User: The target is an archaeal C_GCAxxG_C_C family protein: MENSKKNILNKAKKLGVKYEKTCTGCSQTVIAAIFEALGIWNEEVFKSASGLADGLGLTGNGSCGALVGASMVIGLLFGREKQDFKDMYKPMKSYKLVKELHDKYIDKYGTCRCHDVQKSTMGKTFNLWDPNGMKEAIKSGMLQNCAEVVGDVAKMATEIILNNGYTPET

The starting minibinder is: GLSKEEIVRVTSVAYMFSYMFPDASKEEIADLVRTHLEQVGLDSEDAEALLRRLVQMSLEDIRAALEEALQ

In silico complex, binder last:
Amino acid sequence: MENSKKNILNKAKKLGVKYEKTCTGCSQTVIAAIFEALGIWNEEVFKSASGLADGLGLTGNGSCGALVGASMVIGLLFGREKQDFKDMYKPMKSYKLVKELHDKYIDKYGTCRCHDVQKSTMGKTFNLWDPNGMKEAIKSGMLQNCAEVVGDVAKMATEIILNNGYTPET
Amino acid sequence: GLSKEEIVRVTSVAYMFSYMFPDASKEEIADLVRTHLEQVGLDSEDAEALLRRLVQMSLEDIRAALEEALQ
């Protein structure tokens, strides 16, 4: 059990790094890594995360796409269903688990805002909707930095999921 | 030569930057694509030749090339 869990966590981390380097879109790459490590797939969750990349639409002003995408997986597995929508208690498990993910993220990165994480790790921020800004971001190591963040978050979220009653299908 | 996966990746990056930056010069787009490919270890002579051809194509033709490579 413990060795199997360790293997699943390592897989989530490695897939997150790989997918961010090869496909980009950190909100989706983190989801793919978690799903494949757990042996599951949900197309609607994966597709719905598309615009959340790089702090909402590549603006950097929103939360880290990896954090948001991983939170969507937690919501899929532990969230409130529509039939229970009027029950304000039903989503509390998902709130608690996303808070746990958030707190682990903050312990490591100090902030969840995409721009601020980039400033902390690379010394500055970039306008990704400007070709010079995009070039400078890539030359400064954004692809490697984002890949490491996605891998770390995929591992963190997968561990939280496994610790809270999910049985992997791998 | 490039594997199918490598062709898809080079073509996807070329399409993405051409789409994102329609007012950028072809040289700017080529430089962006090259810079991206270097960071992911796709800086071979074949990848350079492919990206140079793709950047000269219309956005529509790059998309068609991507769809063909994905088959």

Where do they meet?

Reply: The site spans the target's K18 to T24, L58, and a loop and helices from L128 to Q144. All structures and outcomes here are computed predictions, unverified by measurement.

User: The starting design is the reference until a candidate beats it. In binder helix 2, T35 touches target I138 and K139, and Q39 touches I138 and L143. Does T35A+Q39G gain or lose affinity?

Reply: Neither, as predicted. A35 keeps I138, while G39 hydrogen-bonds to target Q144 through the backbone, perhaps offsetting the lost packing.

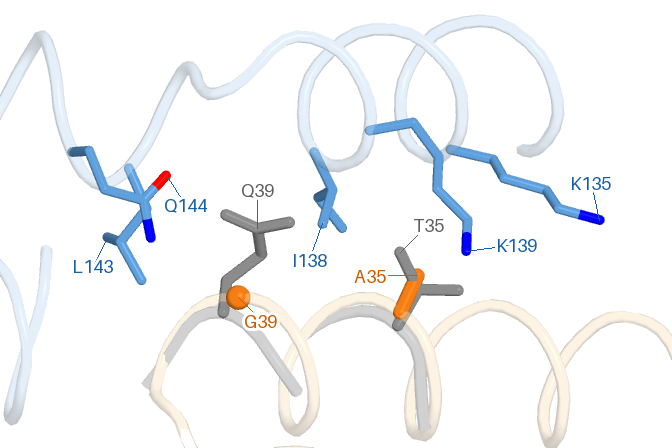
T35A+Q39G near target I138, K139 and Q144, with old side chains gray, new ones orange and target residues blue. Here and below, any dashes link polar atoms that lie close in one sampled model; the text goes by what most predictions agree on, which may be fewer bonds.

User: R9, in helix 1, rests against target T22. Might R9I bind more poorly?

Reply: No, binding should be similar. Isoleucine also reaches T22, so the charge seems dispensable.

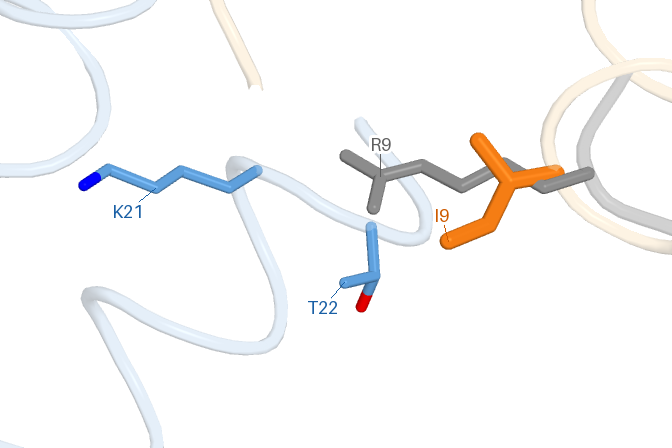
R9I beside target K21 and T22.

User: Binder loop residue F21 lies against target W129, D130, P131 and M134. In helix 2, D31 salt-bridges target K135, and L32 touches P131, M134 and K135. What does F21V+D31W+L32H do?

Reply: It sharply lowers predicted affinity. With no reliable pose, new contacts are unknown, and no single mutation can be blamed.

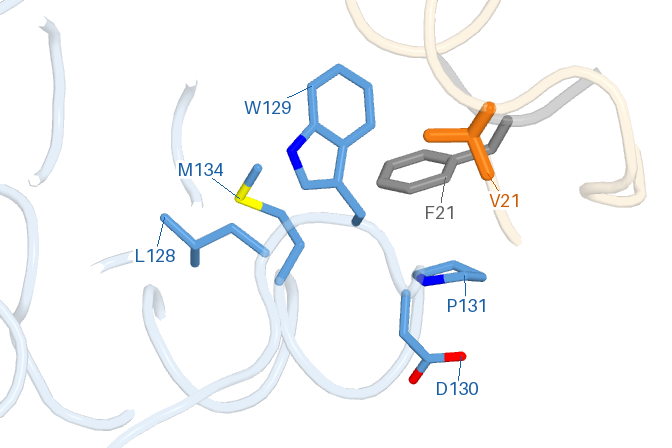
F21V laid onto the earlier pose, near target W129, P131 and M134.

User: E28, in helix 2, has no stable contact. Does E28D improve or spoil binding?

Reply: Neither, in the model. Aspartate keeps the charge and likewise holds nothing steadily.

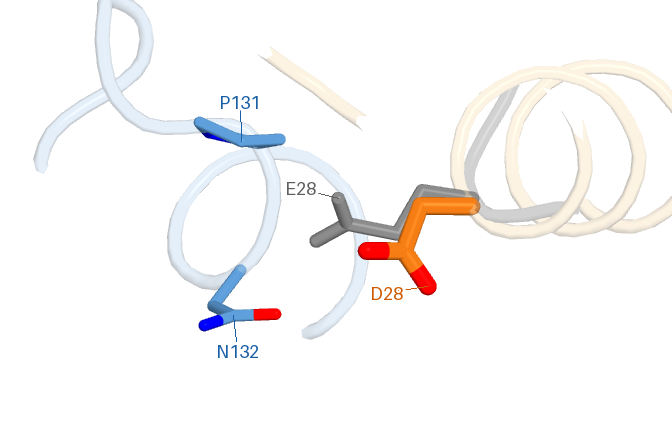
E28D near target P131 and N132.

User: Is F21E, replacing the ring against target W129 to M134, an upgrade or a downgrade?

Reply: A large predicted downgrade, with no dependable pose. A carboxylate probably suits this largely nonpolar patch badly, especially beside the target's acidic D130.

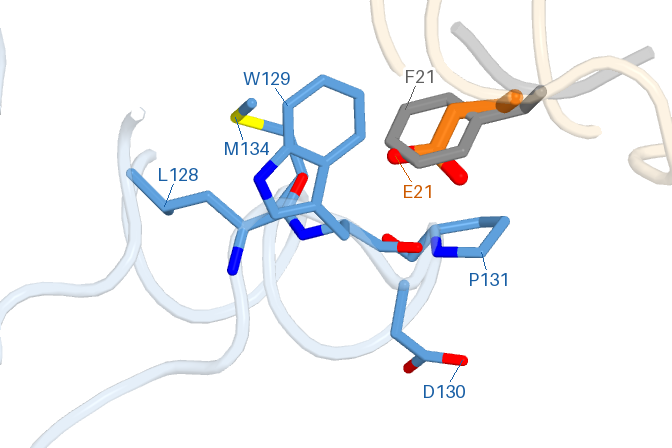
F21E near target W129, D130 and M134.

User: Tell me whether F21Y+Q39V gains or loses affinity, changing that ring and the glutamine against target I138 and L143.

Reply: It gains predicted affinity and becomes the reference. Y21 keeps the ring's contacts and hydrogen-bonds to the target's L128 backbone. V39 touches I138, as binder F17 now does, while binder H36 leaves L143. The added hydroxyl plausibly helps, though its effect isn't isolated.

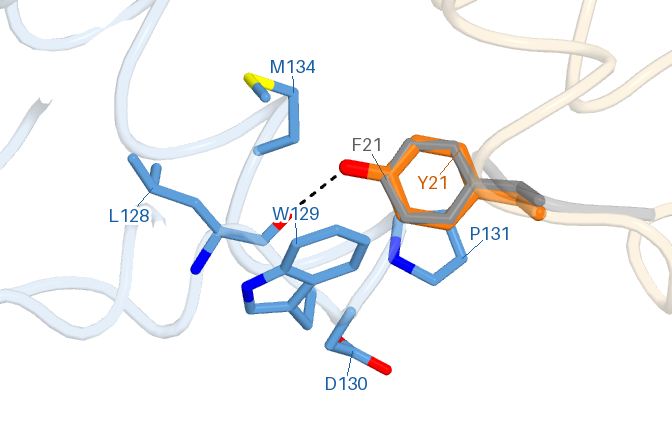
F21Y beside target L128, W129 and P131.

User: Y15, in helix 1, has no stable contact. L32 touches target P131, M134 and K135, and T35 touches I138 and K139. Might Y15R+L32I+T35L bind more poorly?

Reply: No, it should bind better, and all three carry forward. R15 stays free, I32 touches P131 and K135, and L35 lies along K135 and K139, whose hydrocarbon stems may suit leucine. Binder H36 and V39 reach L143, and V39 also Q144, although F17 and V39 leave I138 and R9 loses a hydrogen bond to target K21.

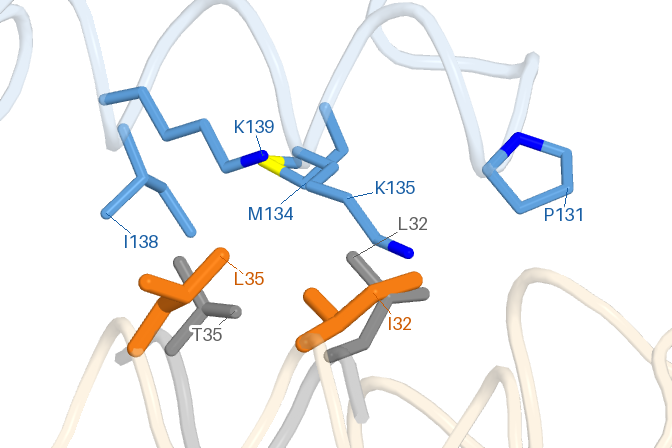
L32I+T35L near target P131, K135 and K139.

User: R9 still touches target T22. What does R9I do in this reference?

Reply: It raises predicted affinity and is kept. I9 touches T22, binder L35 gains I138, and binder H36 hydrogen-bonds to the target's K21 backbone. The same mutation was neutral earlier, so its benefit apparently depends on the surrounding interface.

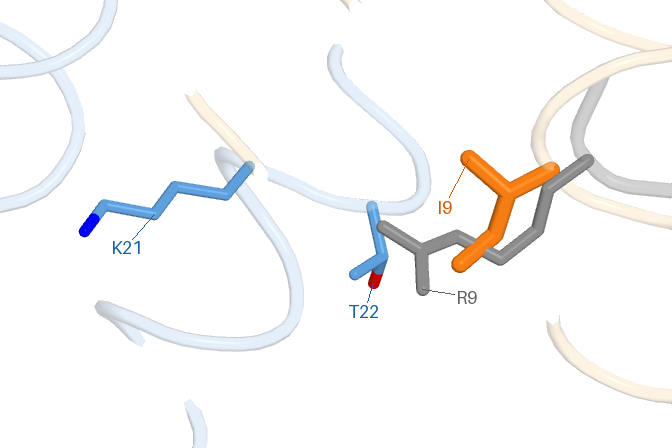
R9I next to target K21 and T22.

User: I9 touches target T22, F17 in helix 1 touches M134, and L35 touches K135, I138 and K139. Does I9N+F17L+L35F improve or spoil binding?

Reply: It is predicted to spoil it badly. N9 hydrogen-bonds to the T22 backbone and L17 keeps M134, but F35 misses I138. Binder H36 loses target K21 and L143, and V40 loses K21, suggesting that helix 2 sits less well.

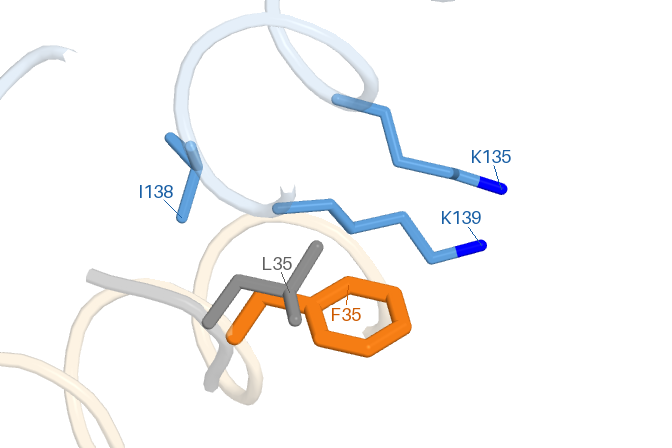
L35F near target K135, I138 and K139.

User: I32 touches target P131 and K135, and L35 spans K135 to K139. Is I32L+L35I an upgrade or a downgrade?

Reply: A predicted downgrade. L32 adds M134 and I35 keeps the same partners, but binder D31's salt bridge and H36's hydrogen bond disappear. Side-chain branching may determine how this helix settles.

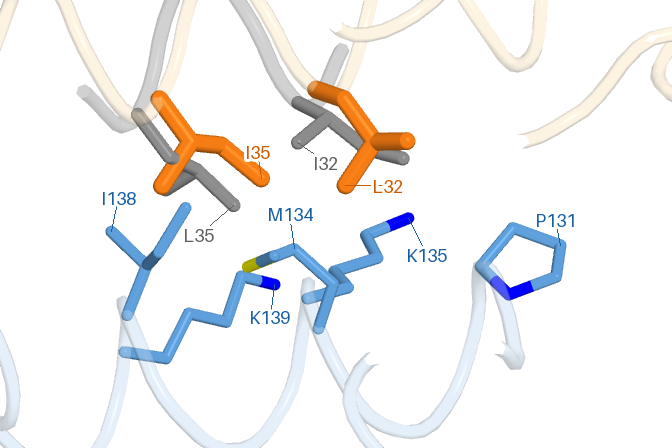
I32L+L35I near target P131, M134 and I138.

User: M16, in helix 1, grazes target T24, and R53, in helix 3, has no stable contact. Does M16R+R53E gain or lose affinity?

Reply: It gains in the model, giving a new reference. R16 only brushes target T24, L58 and M134, and E53 stays free, so the contacts don't explain the gain.

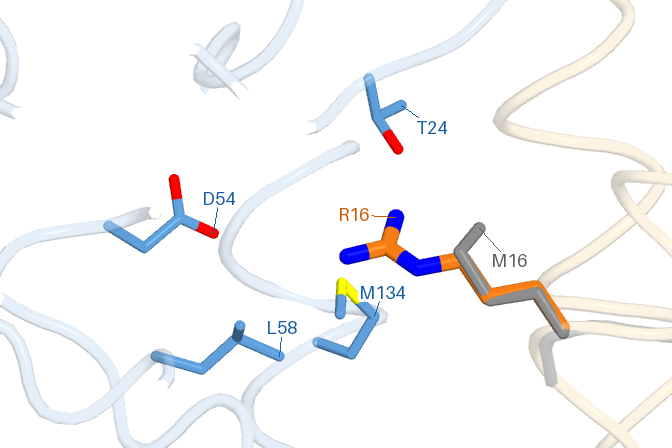
M16R near target T24, D54, L58 and M134.

User: F17 touches target M134, while V33, in helix 2, holds nothing steadily. Might F17Y+V33A bind more poorly?

Reply: No, similar binding is expected. Y17 keeps M134, which seems to accept either ring, and A33 stays free. Binder R16 gains packing and a hydrogen bond at target T24, without net benefit.

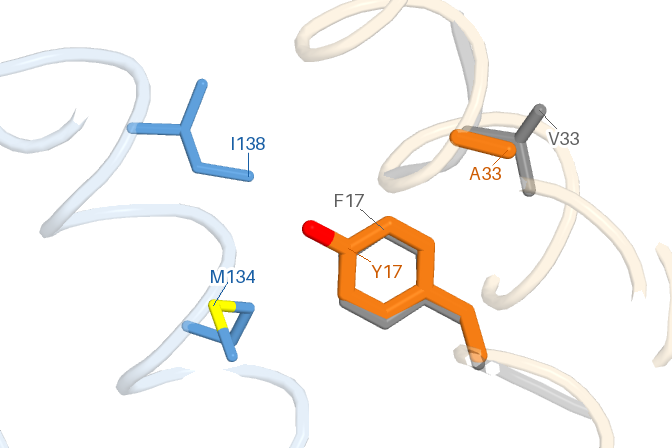
F17Y+V33A with target M134 and I138.

User: I9 sits against target T22, and R16 skims T24, L58 and M134. What does I9M+R16N do?

Reply: It greatly lowers predicted affinity. M9 keeps T22 and binder D31 leans on K135, but N16 has no stable contact and binder E5 loses its salt bridge to target K18. Either mutation might unsettle helix 1.

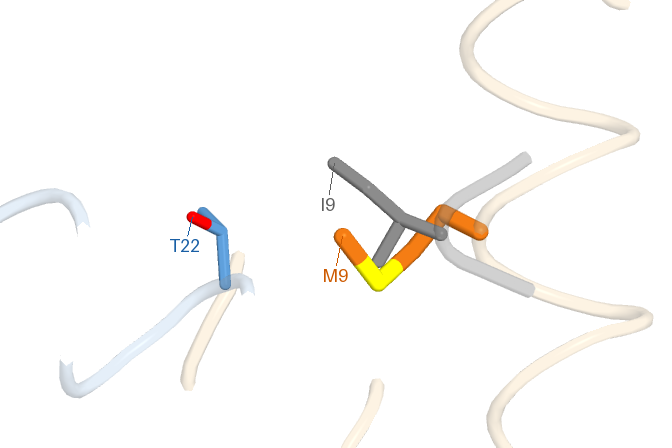
I9M beside target T22.

User: D31 salt-bridges target K135. Does D31E improve or spoil binding?

Reply: Neither, by prediction. The longer E31 keeps the bridge and also lies against K135, so either acid seems to serve.

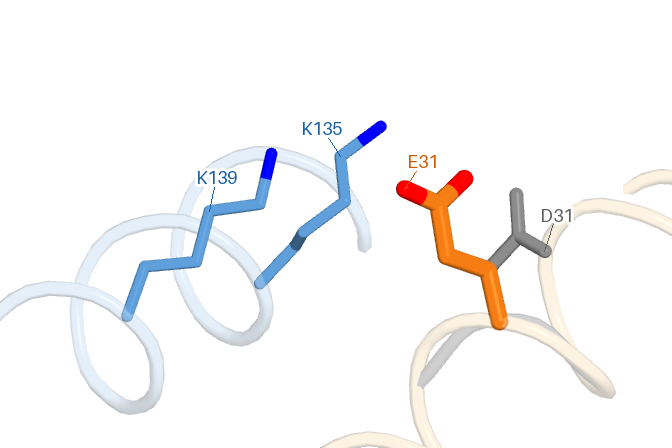
D31E near target K135 and K139.

User: H36, in helix 2, hydrogen-bonds to the target's K21 backbone and touches L143. Is H36F an upgrade or a downgrade?

Reply: A predicted downgrade. F36 touches T24 and L143, but its ring cannot make that hydrogen bond, a likely cost. Binder R16 bonds to T24, yet the E5 salt bridge goes, as do binder A24's contact with P131 and V39's with K21.

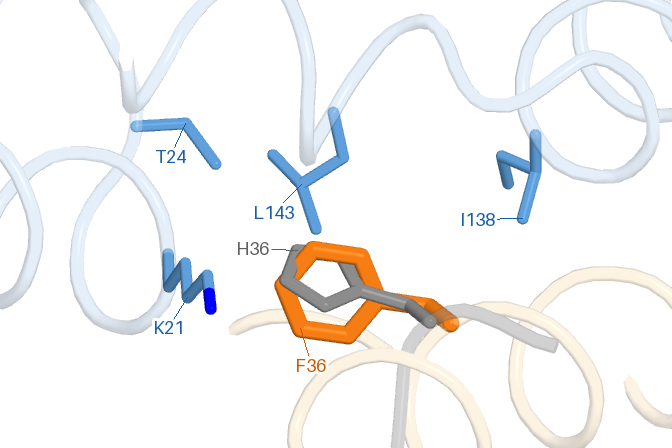
H36F near target K21, T24 and L143.

User: E28 now touches target P131, and D31 salt-bridges K135. Does E28G+D31Y gain or lose affinity?

Reply: It loses heavily in the prediction. Y31 rests on K135 and hydrogen-bonds to K139, and R16 bonds to T24, but the salt bridge is gone. Binder G28 and A24 lose P131, and I32 loses K135. Glycine may also loosen the helix.

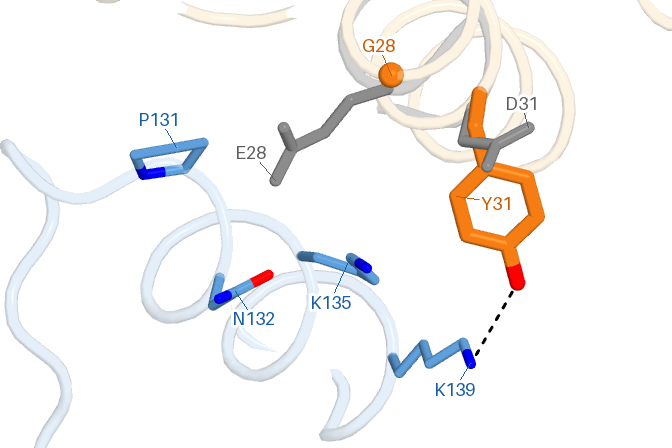
E28G+D31Y near target P131, K135 and K139.

User: Which design comes out best?

Reply: The one carrying R9I+Y15R+M16R+F21Y+L32I+T35L+Q39V+R53E, predicted to bind far better than the start, with a confidently modelled interface: GLSKEEIVIVTSVARRFSYMYPDASKEEIADIVRLHLEVVGLDSEDAEALLRELVQMSLEDIRAALEEALQ

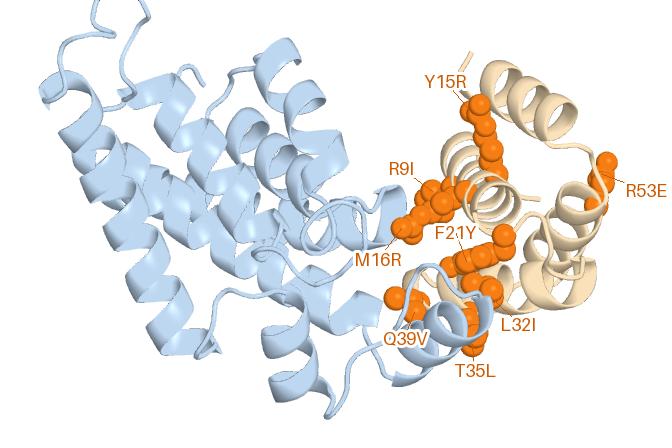
The final complex, target pale blue and binder pale orange, with side chains that differ from the start as orange spheres.

User: What does this target want from a binder?

Reply: The predictions favor an aromatic ring at binder position 21 against target W129 to M134, with tyrosine also reaching the L128 backbone. Binder F17 or Y17 and M20 cover M134, and I9 suits T22. Along helix 2, they favor aliphatic I32, L35 and V39 against the target's P131 to Q144 stretch, and H36 for bonding to the K21 backbone. Acids at binder positions 5 and 31 pair with target K18 and K135. R16 and E53 help as a pair, for unclear reasons.

The predictions argue against glutamate at 21, phenylalanine at 36, and exchanging the side chains at 32 and 35. Combinations that remove the acid at 31 or replace I9 also fare badly, though those mutations are never isolated.